# Fitting a helical minibinder to an epoxide hydrolase

This site on an epoxide hydrolase from Mycobacteriales posed a mixed chemical problem. Leucines, methionines and phenylalanines formed a broad oily surface, with positively charged arginines and lysines among them. A binder had to cover the nonpolar parts while leaving those charges either in water or paired with a partner. All structures and outcomes described here were computed, so they are plausible predictions that no measurement has checked.

The target sequence: MTELTGTAVANTRTVETFLNALMDADYETADASLDDNLVYENVGLPTIHGRTRAMKLFRRMDGRAGFEVKIHRIAADGAAVLTERSDALIMGPLRLQFWVCGVFEVHNGRITLWRDYFDFFDMTKALLRGVAALVLPSLKASF

The starting minibinder, 76 residues long: EEAEETVAELRERAEEAFQEQAEEMREEGEEYAKDNGDDGAEIIVEIIIEIGYPAFQEIFNFFFGDDVLELYEDDD

Predicted structure:
Amino acid sequence: MTELTGTAVANTRTVETFLNALMDADYETADASLDDNLVYENVGLPTIHGRTRAMKLFRRMDGRAGFEVKIHRIAADGAAVLTERSDALIMGPLRLQFWVCGVFEVHNGRITLWRDYFDFFDMTKALLRGVAALVLPSLKASF
Amino acid sequence: EEAEETVAELRERAEEAFQEQAEEMREEGEEYAKDNGDDGAEIIVEIIIEIGYPAFQEIFNFFFGDDVLELYEDDD
Repeated sequence: MTELTGTAVANTRTVETFLNALMDADYETADASLDDNLVYENVGLPTIHGRTRAMKLFRRMDGRAGFEVKIHRIAADGAAVLTERSDALIMGPLRLQFWVCGVFEVHNGRITLWRDYFDFFDMTKALLRGVAALVLPSLKASF
Repeated sequence: EEAEETVAELRERAEEAFQEQAEEMREEGEEYAKDNGDDGAEIIVEIIIEIGYPAFQEIFNFFFGDDVLELYEDDD
């Protein structure tokens, strides 16, 4: 009996591999995890269509910025993979850390959708916290 | 073109959000100074905002600057 959880486990591993690849600046593994027709969406911001365009954006971080992620919860529902995460952008001494919930869709071992939900006010608050930590290091956010 | 207009609207919204968060931080600093008889928190808050605004602009341009606008163009 083939259980549906086997595909669900594989889909969560695909998402984890992709996010860890971005965190490790392993853009070749990240690229290989994405479908050619990826939809990369940050709700409230313009959408990026296509793996090539998305990877061009991600590769801008190479040598300039870091990406850290802590996955608090991850669960698959068929092709959909839901995540509750803390993400951080690291730009020099500045750490911009925020909560995000996101959904991925995985088909044939490749991510076809990445949609993150977060709020501009959360982002500007995270920015000001990151700057405050430069002035008062005891305020630095961490996982 | 269309990406430029969308990014211009996004910048305006992001500017508004930054200013709202900065003002909230100023209000917190004012309340702290009033409660403790010390304006040190107000001074620190202004330094944070003064550093934070150029950092906000730099991060925004990293993701939405002119050199990456084409990544967001919709050709449907």

The binder's first helix ran from the target's loop at L45 and P46 to the target helix carrying F120 through L128. Its second helix reached from target V131 to M91 and R60, and its tail lay near target I48 and R53. Each variant was made from the best design so far, called the template, and compared with it.

## The second helix and the tail

The first variant combined A14S, I44V and F62Y. In the binder, A14 had grazed target T124 and I44 had no steady partner, while F62 lay against target R60, M61, R64 and M91, with a backbone hydrogen bond to R60. Predicted affinity was lower, and the binder could not be placed reliably. A hydroxyl may have been awkward in the space around F62, though the changes were not separated.

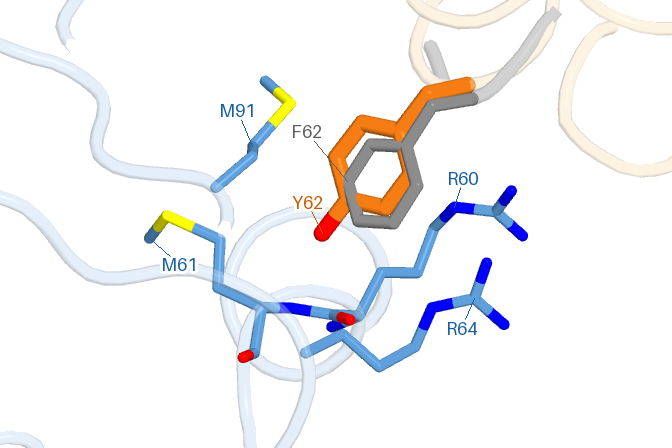
Binder change F62Y, with the old side chain in gray, the new one in orange, and target R60, M61, R64 and M91 in blue. Throughout, dashed lines are the polar contacts of just the one model drawn; the text goes by what most predictions agree on, which may be fewer bonds.

Next came A55L, F62L and L71Q. Besides altering F62 again, these replaced an alanine that brushed target L127 and a tail leucine that rested on target R53, K56 and L57. Predicted affinity was far lower. No dependable binding mode emerged, plausibly because two nonpolar contacts were disturbed at once.

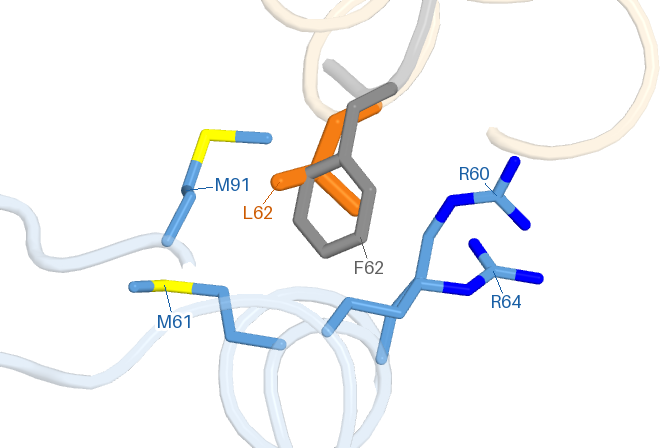
Binder change F62L beside target R60, M61, R64 and M91.

Y72T, on its own, replaced the tail tyrosine that lay against target P46 and I48. The result was a much lower predicted affinity and an uncertain pose. Aromatic rings stack well on proline, and a short, branched threonine probably could not cover the same surface.

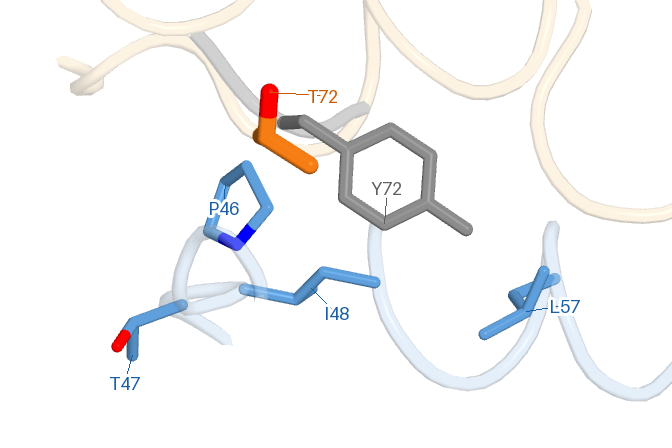
Binder change Y72T with target P46, T47, I48 and L57.

## The first helix and the target's F121 region

Q21A exchanged a glutamine that had leaned on target F121 and T124. Predicted affinity was higher, and this variant became the template. A21 now touched target K125, binder A14 met target F120, and binder E24 formed a salt bridge with K125. Removing a long polar side chain seems to have let the helices settle together, with effects well beyond the changed position.

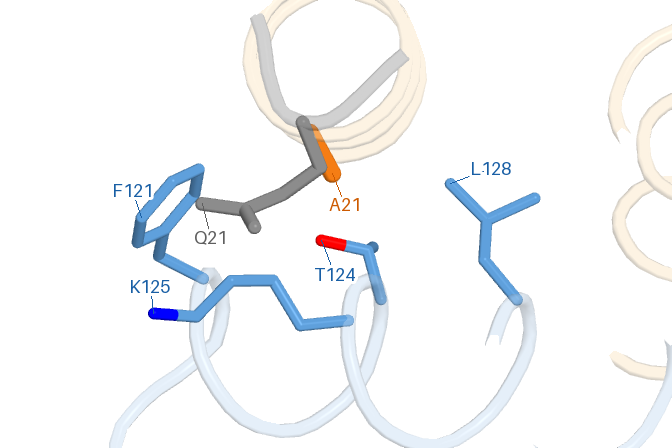
Binder change Q21A facing target F121, T124, K125 and L128.

E24K and Y72F were then paired, reversing the charge opposite target K125 and removing the hydroxyl from the ring on target P46 and I48. This gave a far lower predicted affinity, with no trustworthy placement. Repulsion between the lysines was a reasonable suspect, but the missing hydroxyl could also have mattered.

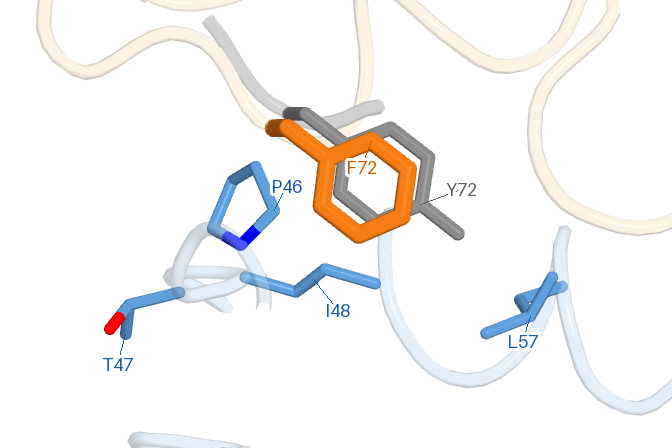
Binder change Y72F near target P46, T47, I48 and L57.

A14V and A22P altered two alanines of the first helix, one against target F120 and the other just reaching target L128. Predicted affinity came out much lower, and the complex was poorly defined. Proline lacks the backbone amide hydrogen that a helix needs, which made it the likelier cause, although valine was not tested alone.

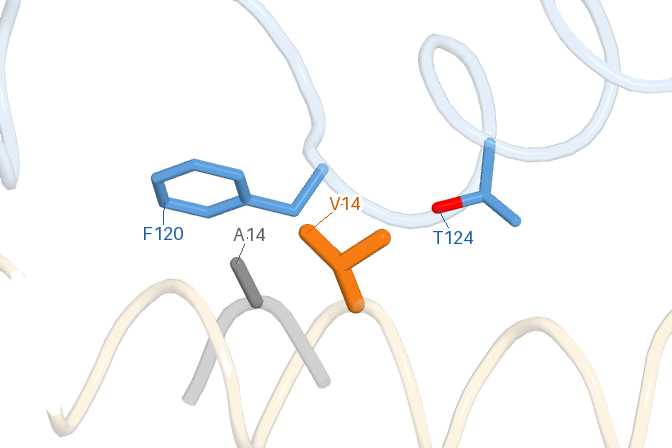
Binder change A14V opposite target F120 and T124.

The next variant carried A17L and Q19N. In the template, A17 touched target T124, and Q19 had no lasting contact. With a higher predicted affinity, this became the new template. L17 lay against target F120 and F121, binder F18 gained target T124, and binder E24 gained F121, while binder L10 and A14 let go of F120. N19 remained without a partner, so leucine covering the two rings was the more natural explanation, though an unproven one.

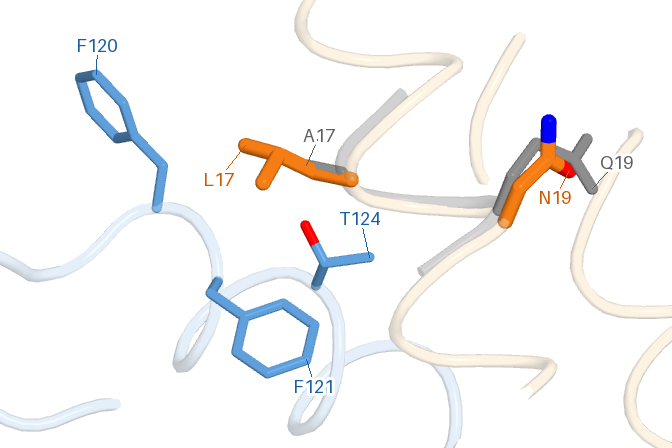
Binder changes A17L and Q19N with target F120, F121 and T124.

## Around the target's L45 loop and R53 helix

L10I and F63H changed a leucine resting on target L45 and a phenylalanine contacting target L57 and L89. Predicted affinity was far lower, and the binder's position was unresolved. Histidine was probably too polar a partner for two leucines, and isoleucine, branched close to the backbone, may also have fitted differently.

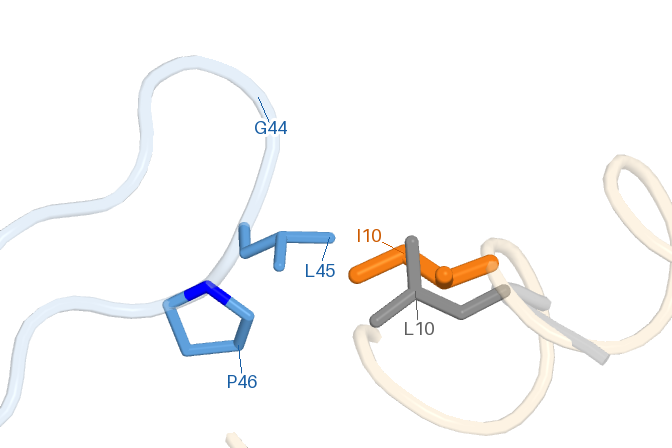
Binder change L10I beside target G44, L45 and P46.

A22M, V68T and Y72N came together. A22 had skimmed target L128, V68 had lain along target R60, and Y72 had covered target P46 and I48. The variant had a much lower predicted affinity and no reliable pose. As with Y72T, loss of the ring could have been enough, leaving the other two changes hard to judge.

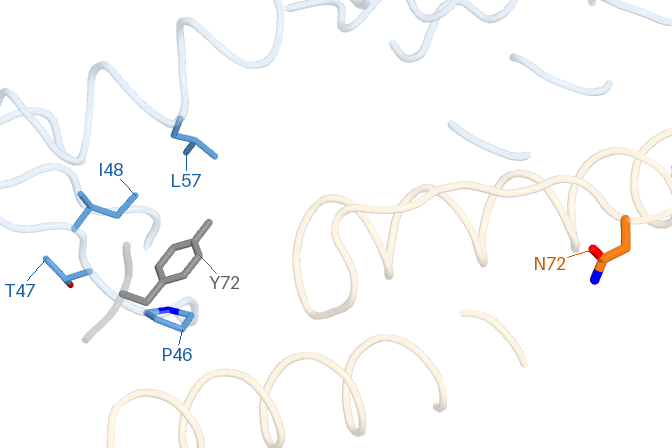
Binder change Y72N, laid onto the earlier design's pose, with target P46, T47, I48 and L57.

L71Q was then tried alone, at the leucine nestled against target R53, K56 and L57. Predicted affinity was far lower. The glutamine kept only the contact with K56. Arginine and lysine have long hydrocarbon stems beneath their charges, so this apparently polar patch probably offered a nonpolar seat that suited leucine better than an amide.

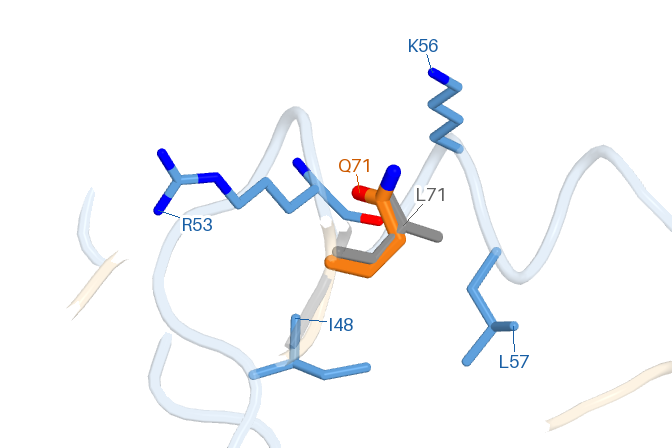
Binder change L71Q among target I48, R53, K56 and L57.

## Along the target's L128 helix

In E20D, I48L and E70G, the binder residues concerned had contacted target F121, target V131 and A132, and, faintly, target R53, respectively. A far lower predicted affinity followed, without a credible pose to explain it. Shorter reach, altered branching and a more flexible tail were all possible contributors.

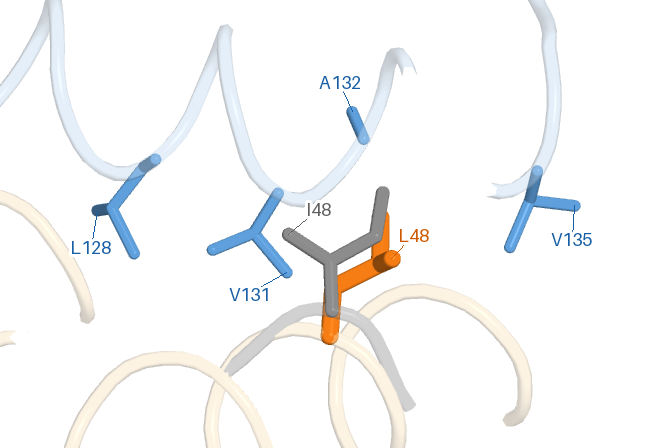
Binder change I48L with target L128, V131, A132 and V135.

F18Y added a hydroxyl to the ring lying on target T124 and L128. Predicted affinity was essentially unchanged, and the template was kept. Tyrosine held both contacts, although binder T6 lost target P46. The position appeared to have room for the hydroxyl without profiting from it.

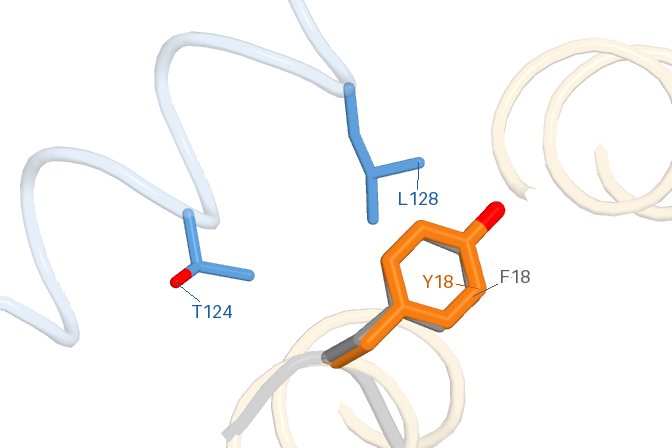
Binder change F18Y against target T124 and L128.

## The tail and the charged edges

Y72W and D75W put tryptophans in place of the tyrosine on target P46 and I48 and the aspartate paired with target R53. Predicted affinity stayed about level, so neither was carried forward. W72 kept its partners and added target L57, while W75 met P46, which binder T6 lost. Binder E73 traded its backbone hydrogen bond to R53 for one with the backbone of target T47, and lay against target H49 and R53. The new contacts may simply have balanced those lost, including the salt bridge.

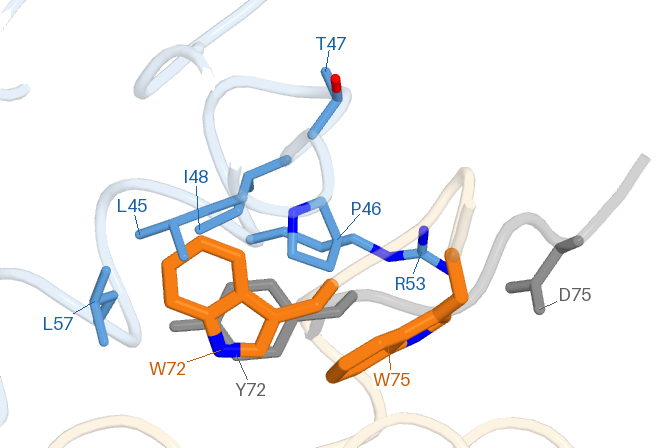
Binder changes Y72W and D75W with target L45, P46, T47, I48, R53 and L57.

Another variant joined E24D, I51Y and D75Y. E24 had touched target F121 and paired with K125, I51 had sat on target V131, and D75 had paired with target R53. Here predicted affinity was lower. D24 and Y51 only grazed F121 and V131, Y75 rested against R53, and binder E20 lost F121. Giving up both salt bridges while loosening the nonpolar contacts probably accounted for the decline.

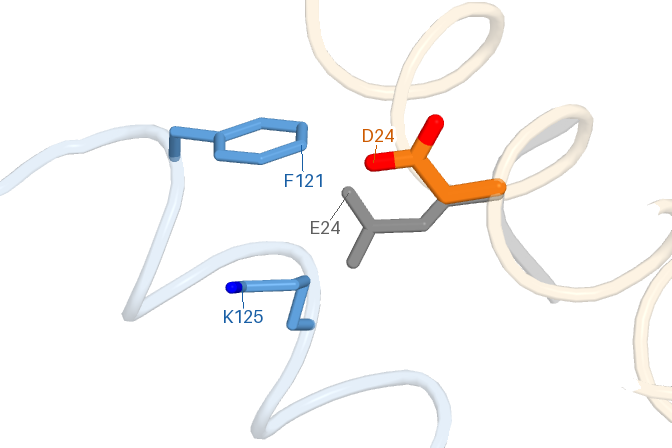
Binder change E24D near target F121 and K125.

Y72W by itself enlarged the ring over target P46 and I48. Predicted affinity was lower, even though both contacts survived and binder V68 gained target L57. The contacts did not explain this. Comparison with the double tryptophan variant suggested that D75W had made up for a cost at position 72.

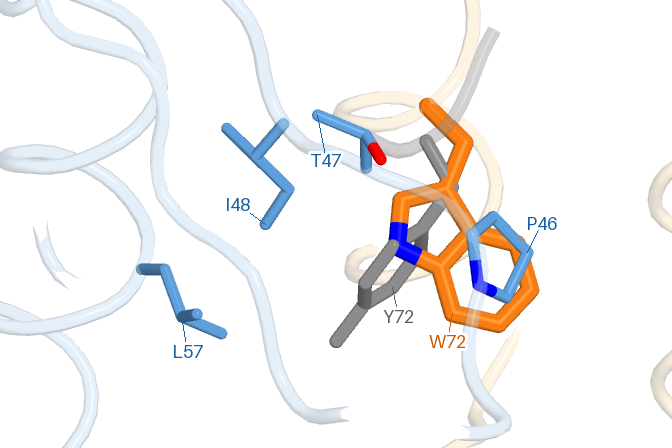
Binder change Y72W beside target P46, T47, I48 and L57.

## The contact faces of both helices

G52W, F64I and V68Q changed a glycine lightly touching target L127, L128 and V131, a phenylalanine on target L45, and the valine on target R60. Predicted affinity was much lower, and no clear arrangement was found. A glycine already that close to the target may have left no room for tryptophan, though either accompanying change could have contributed.

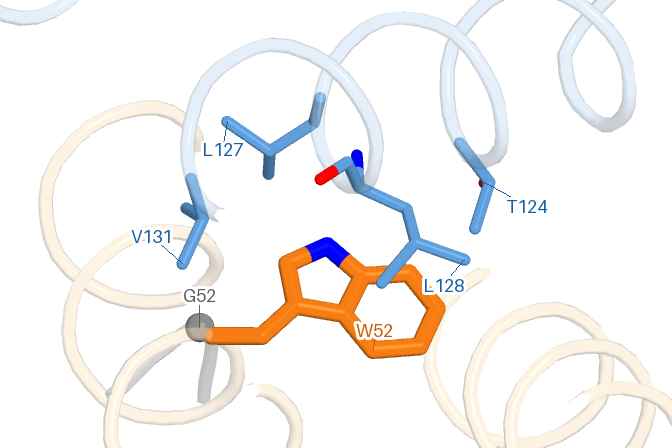
Binder change G52W facing target T124, L127, L128 and V131.

L17F and F62D replaced the leucine on target F120 and F121 and the ring among target R60, M61, R64 and M91. The pair gave a far lower predicted affinity and left the pose in doubt. Despite the nearby arginines, aspartate probably could not substitute for a ring lying on methionines and arginine stems. The part played by L17F was unknown.

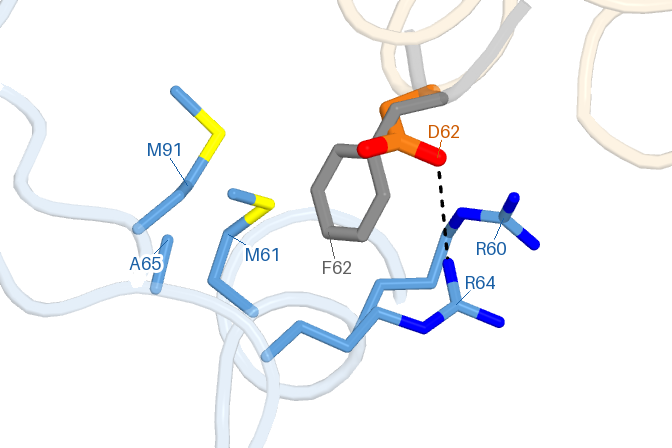
Binder change F62D with target R60, M61, R64, A65 and M91.

I59M and F64E altered the binder's contacts with target M91 and L45, respectively. Predicted affinity was far lower. M59 met target L96 instead, and E64 found no steady partner. Binder A3 and V7 gained target P46 and binder L10 gained target F120, while E20, A21 and E24 lost contacts with target F121 or K125. This looked like a shift of the whole binder, perhaps provoked by a charge beside the nonpolar loop.

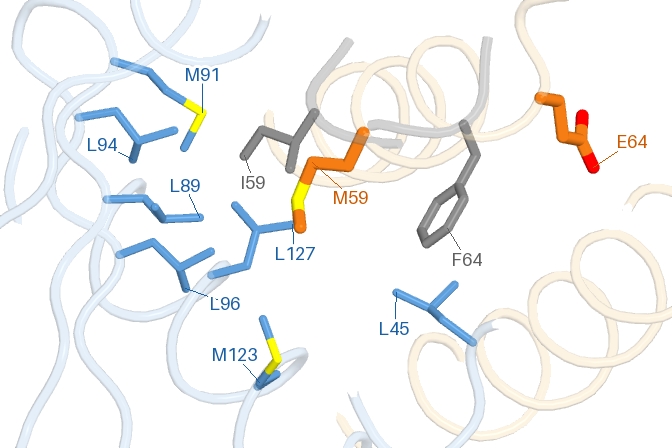
Binder changes I59M and F64E with target L45, L89, M91, L94, L96, M123 and L127.

T6E, A14I and F18Y all fell in the first helix. T6 had touched target P46, A14 had no steady contact in this template, and F18 lay on target T124 and L128. Predicted affinity was higher, and all three were kept. E6 stayed on P46, I14 just reached T124, and Y18 lay on target L127 and L128. Binder L17 gained a backbone hydrogen bond to T124 and binder F64 gained P46, while binder F56 lost L127. Since F18Y alone had been neutral, the gain presumably needed at least one of the other changes, possibly through a small reseating of the helix.

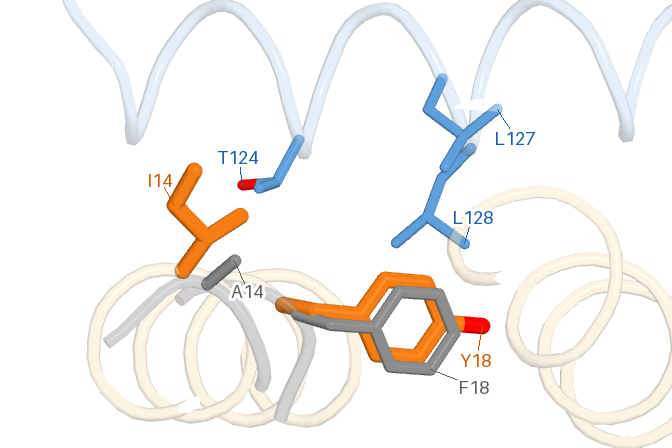
Binder changes F18Y and A14I with target T124, L127 and L128.

## The whole interface

That variant was the best overall. It carried T6E, A14I, A17L, F18Y, Q19N and Q21A, with a confidently modelled interface and a far higher predicted affinity than the start.

Its sequence: EEAEEEVAELRERIEELYNEAAEEMREEGEEYAKDNGDDGAEIIVEIIIEIGYPAFQEIFNFFFGDDVLELYEDDD

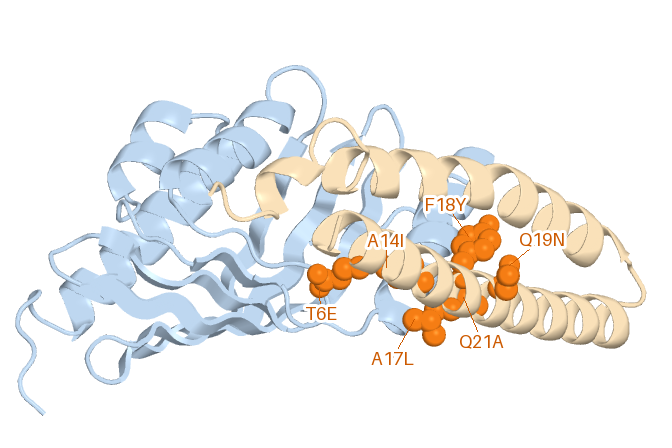
The final complex, with the target in pale blue, the binder in pale orange, and side chains that differ from the start as orange spheres.

Every retained change lay in the binder's first helix. There the predictions favored a small alanine at 21, against target F121, T124 and K125, and accepted either phenylalanine or tyrosine at 18. They also favored designs with leucine at 17, over target F120 and F121, and with glutamate at 6 and isoleucine at 14, though none of these was tested alone.

Elsewhere, the predictions favored keeping what the binder began with. The clearest cases were leucine at 71, against target R53, K56 and L57, and tyrosine at 72, on target P46 and I48. Evidence from combined changes supported phenylalanines at 62, 63 and 64, aliphatic residues at 48, 51, 59 and 68, and glycine at 52. Binder D67 and D75 paired with target R60 and R53, although the latter salt bridge appeared replaceable.

The predictions argued against small or polar replacements at the nonpolar anchors and, less directly, against proline within the first helix or a positive charge facing target K125. Even around its arginines and lysines, this target was predicted to prefer well-fitted nonpolar side chains, with acidic groups alongside to meet the charged tips.